Nanobody contacts on a Pseudomonadota head decoration protein

This site posed the problem of gripping a surface with few large side chains to hold. Much of it was a helical face of alanine and valine, interspersed with charged aspartate and lysine and bordered by a short, partly hydrophobic strand. A binder had to cover the nonpolar patches closely while accommodating the charges beside them.

The target was a head decoration protein from Pseudomonadota: MPNVITESRRTAEFLISEANGHRSREEVTVTGGAYTPGTVLGRVTTSGKHTIHDPTAEDGSETAVAVLHAVVDASDGDRRATIIARDAEVNGLALSWFDGATDPQKAAGVADLAAVGIIVR

The starting design was a 118-residue nanobody: QVQLQESGGGLVQPGGSLRLSCIASGRTSSISIIGWFRQVPGKERTFVSGIMWSDDSTYYVNSVKGRFTISRDRAKNTVYLQMNSLKPEDTAVYYCAAFIFSEYNYYWGQGTQVTVSS

Predicted complex (target, then binder):
Amino acid sequence: MPNVITESRRTAEFLISEANGHRSREEVTVTGGAYTPGTVLGRVTTSGKHTIHDPTAEDGSETAVAVLHAVVDASDGDRRATIIARDAEVNGLALSWFDGATDPQKAAGVADLAAVGIIVR
Amino acid sequence: QVQLQESGGGLVQPGGSLRLSCIASGRTSSISIIGWFRQVPGKERTFVSGIMWSDDSTYYVNSVKGRFTISRDRAKNTVYLQMNSLKPEDTAVYYCAAFIFSEYNYYWGQGTQVTVSS
């Protein structure tokens, strides 16, 4: 057995607080990739499915709307997953952003999340 | 450091209007988002509206869309919140807040009371 353990991100590691009774959570359909807890998500307007928040997209996912609660692999087919969709505080250092997102793009995502009641700190 | 000074709160009847102002000073070039939170006693501060410092993109919580308008005066480093069609549920202390992405940190003003009641 190794003397050193490297752990992947854990379910809800990013979550500082949430509304009582898990009212901050939703079950949604996730598409388009494999994602870890803390991934910032957008919603595709036409399908209502969630995918990585891509600030350069034109399909609705350019707006951040949620944070992924637990690991999901939707790279070869859609999957159901739990998201944090409202009324929560999250650790900014534990969030995962679109690869190559710039700091202004991430800040815009922070403002998007604030508008749905998810406060990054 | 960023310093924020609010003004414009007060007592108003339902359906009325108020305009809040926030003057920013200090390291204002570091601001990513500036805007407003509000707090009802016994509850946490909740986001109301924000404006991106770089491009003036605006953000609103759904409960205030169409009633509140955020704007800024670049020359004065001042952010405004025009609050129209005020309701009793808008009663709160309103805080100006500036988010600096590189610090993952909010800087706060002192708060200004808005009271909407008959």
């Amino acid at each position: 057995m190794p003397n050193v353990i490297t752990e992947s991100r854990r379910t809800a590691e990013f979550l500082i607080s949430e509304a009582n009774g898990h009212r901050s959570r939703e079950e949604v359909t996730v598409t388009g990739g494999a994602y870890t807890p803390g991934t910032v998500l957008g919603r595709v307007t036409t399908s209502g499915k969630h995918t990585i928040h891509d600030p350069t997209a034109e399909d609705g996912s350019e707006t951040a709307v949620a944070v992924l609660h637990a690991v999901v692999d939707a790279s070869d087919g859609d999957r159901r997953a739990t998201i944090i969709a409202r009324d929560a505080e999250v650790n900014g250092l534990a969030l995962s952003w679109f690869d190559g997102a710039t700091d202004p793009q991430k800040a815009a995502g922070v403002a998007d999340l604030a508008a749905v009641g998810i406060i990054v700190r | 450091q960023v310093q924020l000074q609010e003004s414009g709160g007060g007592l108003v009847q339902p359906g009325g209007s108020l305009r809040l102002s926030c003057i920013a000073s200090g390291r204002t070039s570091s601001i990513s988002i500036i805007g407003w939170f509000r707090q009802v006693p016994g509850k946490e501060r909740t986001f109301v509206s924000g404006i991106m410092w770089s491009d003036d993109s605006t953000y609103y919580v759904n409960s205030v869309k169409g009633r509140f308008t955020i704007s800024r005066d670049r020359a004065k480093n001042t952010v405004y919140l025009q609050m129209n069609s005020l309701k009793p549920e808008d009663t709160a202390v309103y805080y100006c807040a500036a988010f600096i992405f590189s610090e993952y940190n909010y800087y706060w003003g002192q708060g200004t009371q808005v009271t909407v009641s008959s």

All structures and outcomes were computed rather than measured, so every effect on binding is a prediction. Numbering runs sequentially along each chain, without an antibody scheme. Each candidate was made from the best design so far and compared with it.

In the starting model, binder Ile33 in CDR1 and Met52 and Tyr59 in CDR2 lay on the target's helical face. CDR3 reached from there to the strand, while framework Phe37 touched target Ile119 and Phe47 covered Ala114 and Ala115.

The first candidate had histidine in place of Phe101 and threonine in place of Tyr104, both in CDR3. Phe101 had rested on target Asp103, Lys106, Ala107 and Val110. Tyr104 had touched Gly92, Leu93 and Val120 and hydrogen-bonded to the Gly92 backbone. Under these swaps, predicted affinity fell steeply, and the model could not place the binder reliably. Both swaps reduced nonpolar surface, but their effects could not be separated.

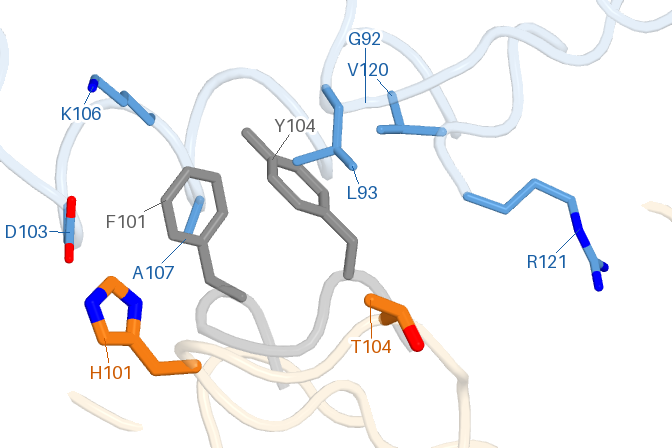
His101 and Thr104 laid onto the earlier pose near target Gly92, Leu93, Asp103 and Lys106, with old side chains gray, new ones orange and target residues blue. Here and below, any dashes link polar atoms that lie close in one sampled model; a bond that most other predictions lack is treated as absent in the text.

The next candidate carried arginine in place of Ser32, a CDR1 residue that grazed target Ala107, and leucine in place of Tyr104, the residue against Gly92, Leu93 and Val120. So altered, the binder was predicted to bind far less readily, with no dependable pose. A bulky charge beside the helix or the loss of tyrosine's ring and hydroxyl could have been responsible.

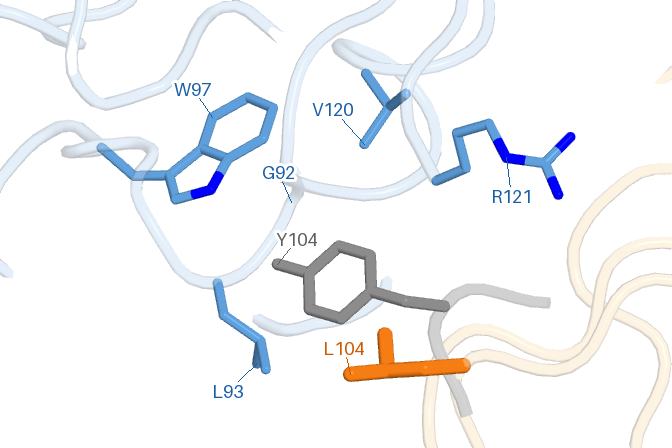
Leucine in place of Tyr104, laid onto the earlier pose near target Gly92, Leu93 and Val120.

Another put leucine in place of Phe99, which lay on target Val110 from CDR3, and phenylalanine in place of Tyr104, whose hydrogen bond went to Gly92. Should both swaps be made, the model indicated, recognition would deteriorate sharply. No trustworthy complex emerged. Keeping a ring at 104 was not enough in this pairing, though the missing hydroxyl could not be blamed apart from the change at 99.

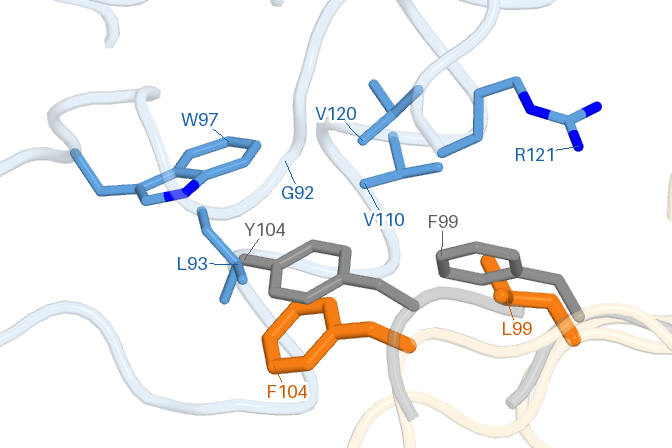
Leu99 and Phe104 laid onto the earlier pose near target Gly92, Leu93, Val110 and Val120.

Leucine in place of Phe99 was then paired with leucine in place of Met52. The phenylalanine had covered target Val110, and the methionine Ala107 and Ala108. Here the swaps greatly lowered predicted binding. Leu52 kept both alanines, but Leu99 hardly reached Val110, which suggested position 99 as the weak point. A like-charge approach between binder Glu44 and target Glu89 also disappeared, without rescuing the candidate.

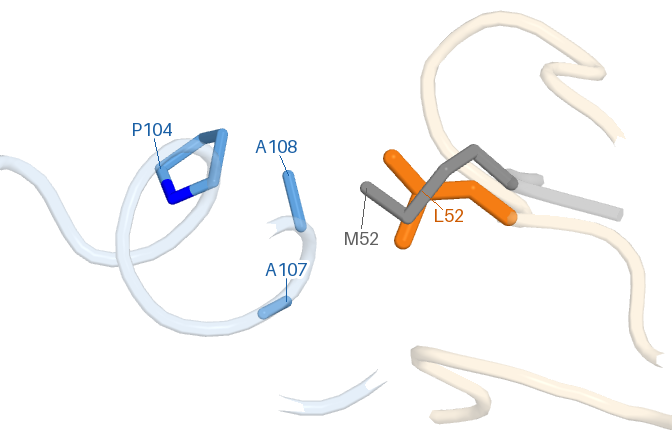
Leucine in place of Met52 beside target Pro104, Ala107 and Ala108.

One candidate had only serine in place of Tyr59, which had lain across target Ala111 and Asp112. Under this swap, computed affinity dropped a long way, and the binder's position became uncertain. Serine retained a hydroxyl but lacked the ring and its reach, so broad coverage of the helix was probably what tyrosine supplied.

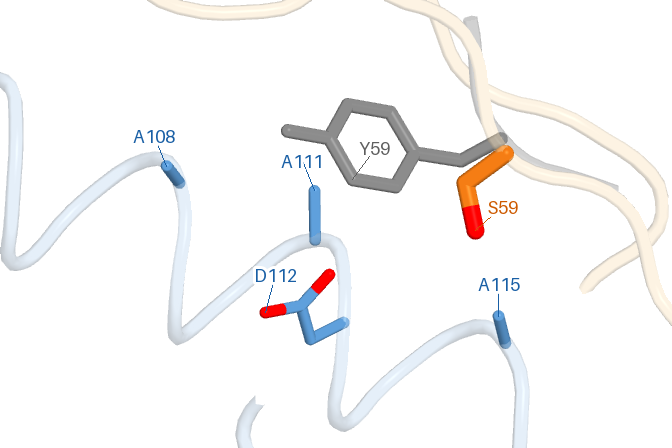
Serine in place of Tyr59, laid onto the earlier pose near target Ala111 and Asp112.

Asparagine in place of Ile33 changed a side chain that sat against target Val110 and Ala111. With it, the binder was expected to bind much less readily, and no convincing pose was found. The two residues are similar in size, so the likely trouble was a polar amide facing carbon side chains that offered it no hydrogen bonds.

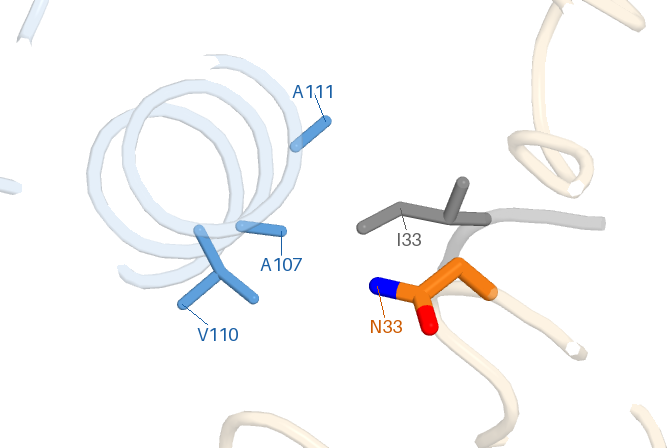
Asparagine in place of Ile33, with target Ala107, Val110 and Ala111.

Next came asparagine in place of Ser32, the residue just brushing target Ala107. Were this swap made, modelled recognition would deteriorate severely. The complex could not be modelled with confidence. So faint an original contact did not explain the result, although the loop may have needed a small residue there.

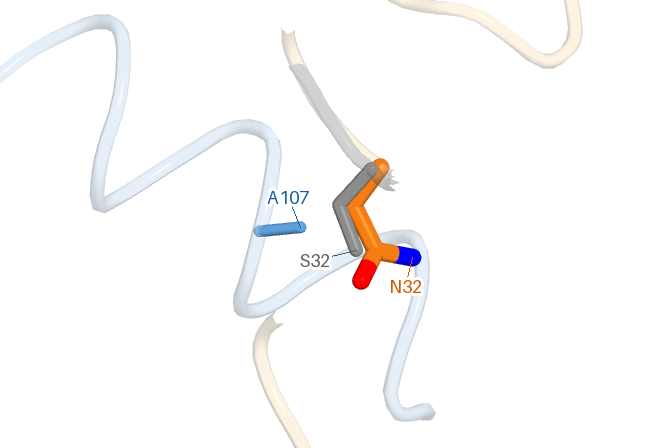
Asparagine in place of Ser32, with target Ala107.

A further candidate combined isoleucine in place of Tyr59, over target Ala111 and Asp112, with leucine in place of Tyr104, against Gly92, Leu93 and Val120. Here the pair lowered predicted binding heavily and left no reliable pose. Hydrophobic character alone apparently could not stand in for both tyrosines, though the share of each was unknown.

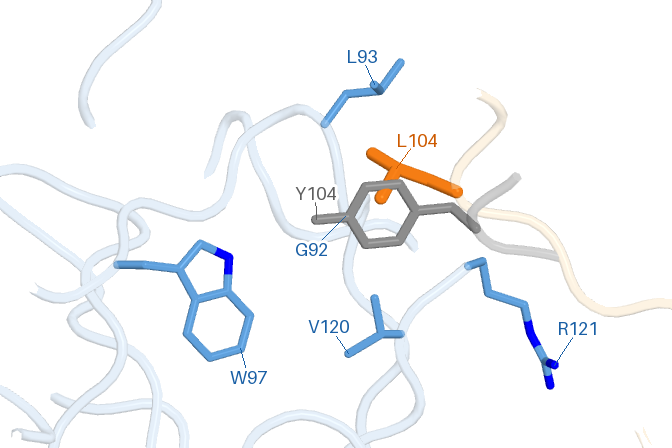
Leucine in place of Tyr104, with target Gly92, Leu93, Trp97 and Val120.

Leucine in place of Phe101 was tried alone, replacing the ring that spanned target Asp103, Lys106, Ala107 and Val110. Under this swap, predicted affinity moved upward, and the candidate became the best design so far. Leu101 stayed on Asp103 and Lys106 but gave up Ala107 and Val110. Lost contacts did not account for a gain, but the smaller side chain may have let CDR3 settle more comfortably.

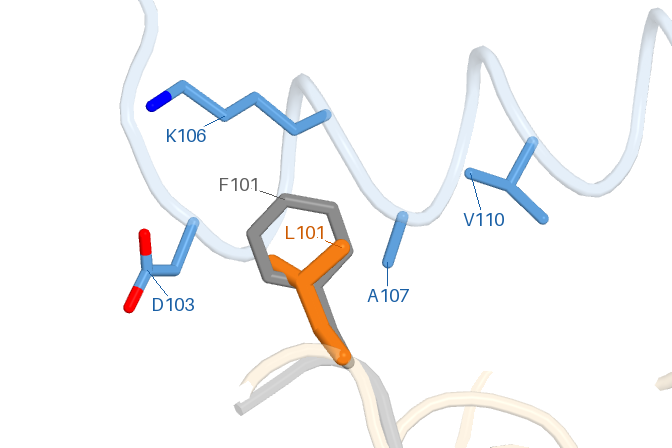
Leucine in place of Phe101 beside target Asp103, Lys106, Ala107 and Val110.

On that design, a candidate took arginine in place of Tyr104 and histidine in place of Tyr106. Tyr104 still touched target Gly92, Leu93 and Val120, but its hydrogen bond now went to Trp97. Tyr106, also in CDR3, skimmed Val110, Ile119 and Val120. Bearing these swaps, the binder was predicted to bind far less readily and had no settled pose. More polar side chains may have suited this hydrophobic patch poorly, and arginine also brought positive charge toward target Arg121.

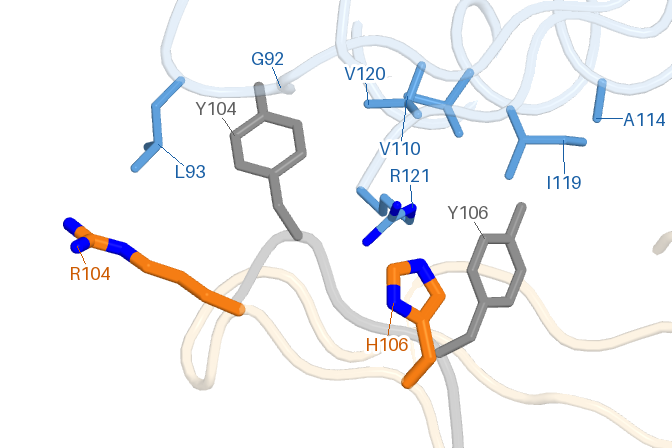
Arg104 and His106 laid onto the earlier pose near target Leu93, Ile119, Val120 and Arg121.

Within CDR1, leucine in place of Ile33 came with methionine in place of Ile34. Ile33 had touched target Val110 and Ala111, while Ile34 made no lasting contact. Should both be made, the prediction ran, recognition would improve, and the pair was carried forward. Leu33 retained only Ala111, and Met34 also stayed off the target. The contacts left the gain unexplained; a shift in the loop's own packing was possible, and neither swap could be credited alone.

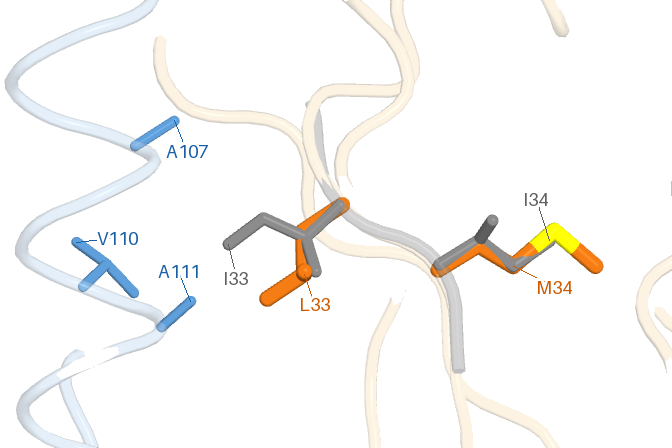
Leucine in place of Ile33 and methionine in place of Ile34, with target Ala107, Val110 and Ala111.

Another candidate had alanine in place of Ser54, a CDR2 residue that lightly touched target Pro104, and arginine in place of Leu101, which rested on Asp103 and Lys106. Here the swaps lowered computed binding drastically, and no credible pose remained. Arginine might have paired with the aspartate, but it would also have approached the lysine's positive charge. That was a plausible cause, though the alanine could have contributed.

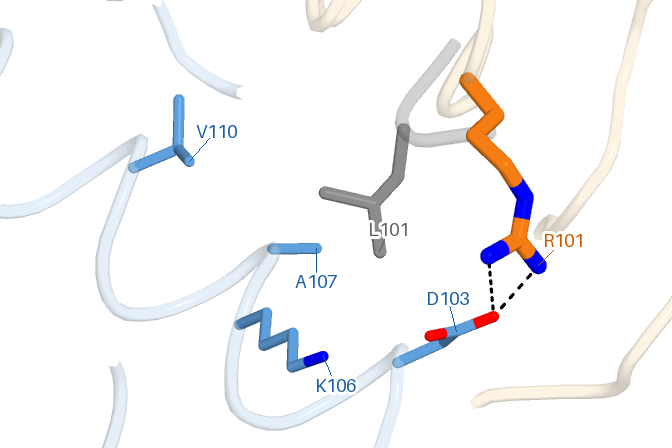
Arginine in place of Leu101, with target Asp103, Lys106, Ala107 and Val110.

Tyrosine in place of Phe99 was then combined with tryptophan in place of Tyr106. Phe99 had lain on target Val110, and Tyr106 had only grazed Val110, Ala114, Ile119 and Val120. Under these swaps, predicted affinity scarcely moved, and neither was kept. Tyr99 held Val110, while Trp106 settled on Ile119 and hydrogen-bonded to the Val120 backbone. Binder Tyr104, however, lost its bond to target Trp97, so gains and losses may have cancelled.

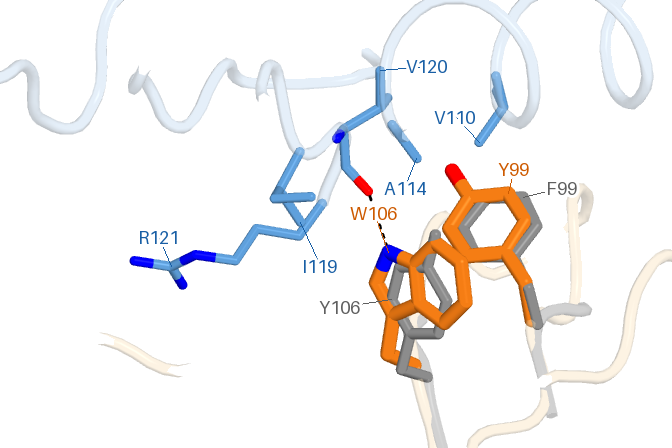
Tyr99 and Trp106 with target Val110, Ile119 and Val120.

Valine in place of Tyr104 was tested by itself, changing the residue that met target Gly92, Leu93 and Val120 and bonded to Trp97. With valine, the binder was expected to bind less readily. Val104 touched Gly92 and Arg121 but lost Leu93, Val120 and the hydrogen bond. This isolated swap suggested that tyrosine's reach and hydroxyl were useful, in keeping with the earlier paired changes there.

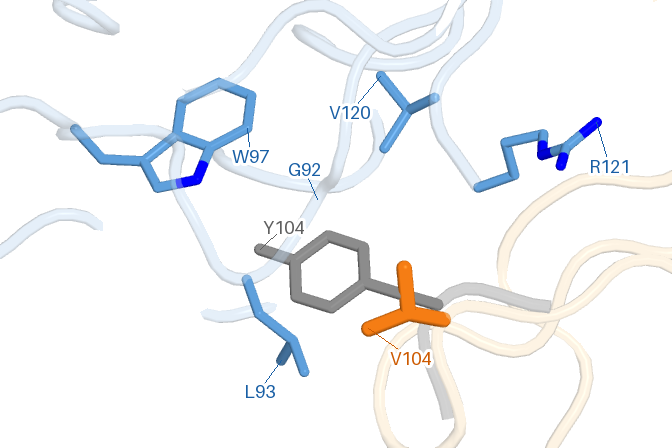
Valine in place of Tyr104 beside target Gly92, Leu93, Trp97, Val120 and Arg121.

Two previously seen swaps were then joined: leucine in place of Met52, on target Ala107 and Ala108, and tryptophan in place of Tyr106, in faint contact around Ile119 and Val120. Were they made together, modelled recognition would improve, and this became the best design so far. Leu52 held both alanines, and binder Ser54 closed onto target Pro104. Trp106 again lay on Ile119 and bonded to the Val120 backbone, this time without costing Tyr104 its bond. A snugger CDR2 and a firmer hold on the strand could each have helped.

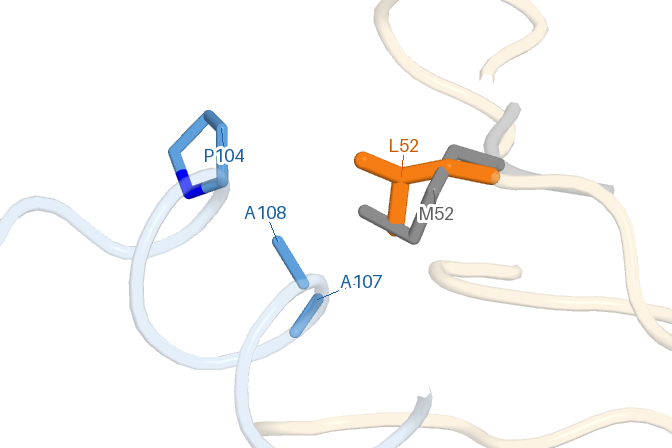
Leucine in place of Met52 against target Pro104, Ala107 and Ala108.

The following candidate had glycine in place of Phe99, which covered target Val110, and isoleucine in place of Leu101, which touched Asp103 and Lys106. Here the swaps lowered predicted binding. Ile101 added Ala107 and Val110 to its contacts, but Gly99 had no steady hold, and binder Trp106 came off target Ile119. The ring at 99 may have braced CDR3 as well as covering the valine, though isoleucine's part was unresolved.

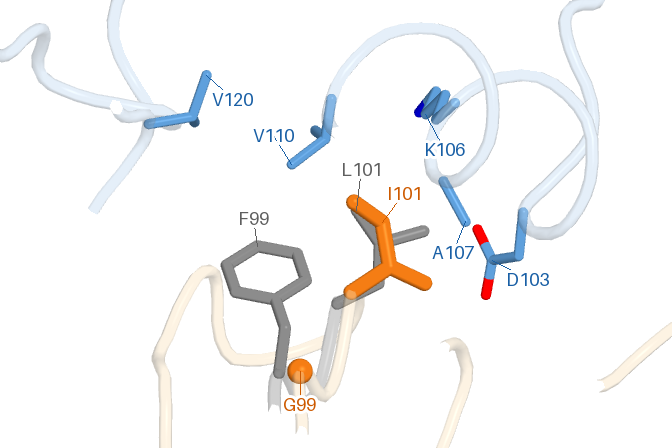
Gly99 and Ile101 with target Asp103, Lys106, Ala107 and Val110.

In CDR2, proline in place of Leu52 accompanied arginine in place of Ser54. The leucine had covered target Ala107 and Ala108, and the serine Pro104. Under this pair, computed affinity moved downward. Pro52 only brushed Ala108, and Arg54 found no stable partner. Binder Tyr59 picked up Ala108, but that evidently did not make up for a looser fit at the start of the helix.

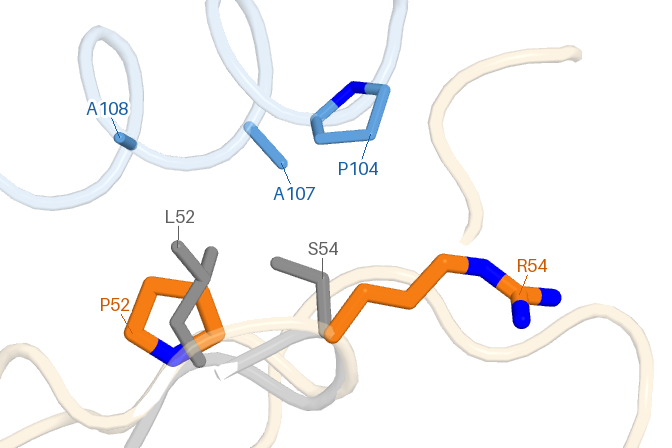
Pro52 and Arg54 with target Pro104, Ala107 and Ala108.

Isoleucine in place of Leu33, which touched target Ala111, was paired with leucine in place of Ser54, which touched Pro104. So changed, the binder was predicted to bind about as before, and the swaps were not kept. Ile33 regained Val110 alongside Ala111, and Leu54 stayed on Pro104. Both positions seemed to allow some latitude, unless opposing effects had cancelled.

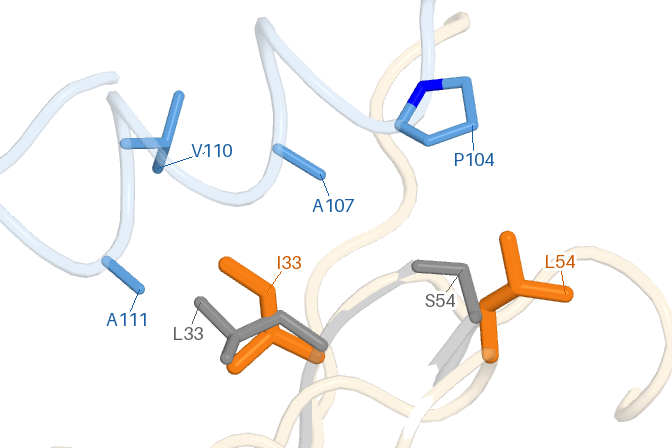
Ile33 and Leu54 with target Pro104, Ala107, Val110 and Ala111.

The best design overall differed from the start by Leu33, Met34, Leu52, Leu101 and Trp106. It had a confidently modelled interface and was predicted to bind far better than the starting nanobody.

Its sequence was: QVQLQESGGGLVQPGGSLRLSCIASGRTSSISLMGWFRQVPGKERTFVSGILWSDDSTYYVNSVKGRFTISRDRAKNTVYLQMNSLKPEDTAVYYCAAFILSEYNWYWGQGTQVTVSS

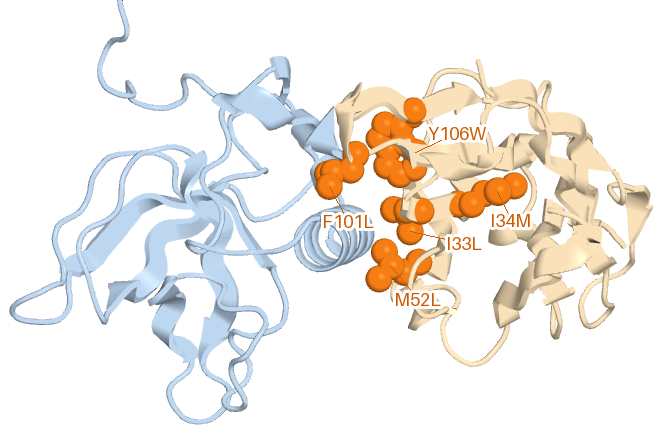
The final complex, with the target pale blue, the binder pale orange and the side chains that differ from the start as orange spheres.

On the target's helical face, the predictions favored close nonpolar cover. That meant leucine or isoleucine at binder position 33 against Ala111, leucine at 52 over Ala107 and Ala108, and aromatic rings at 59 across Ala111 and Asp112 and at 99 on Val110. Position 101, beside Asp103 and Lys106, did better with leucine than with phenylalanine despite touching less. Serine or leucine at 54 could meet Pro104.

Toward the strand, the predictions favored large aromatics able to hydrogen-bond: Tyr104 among target Gly92, Leu93, Trp97 and Val120, and Trp106 on Ile119 and the Val120 backbone, although the tryptophan gained only in company with Leu52. Framework Phe37 and Phe47 supported the interface on target Ile119, Ala114 and Ala115 and were never varied.

The clearest things to avoid, each predicted to weaken binding on its own, were asparagine at binder position 32 or 33, serine at 59 and valine at 104. With the weaker evidence of paired swaps, the predictions also went against shrinking the ring at 99, proline at 52, and arginine or histidine wherever they were tried.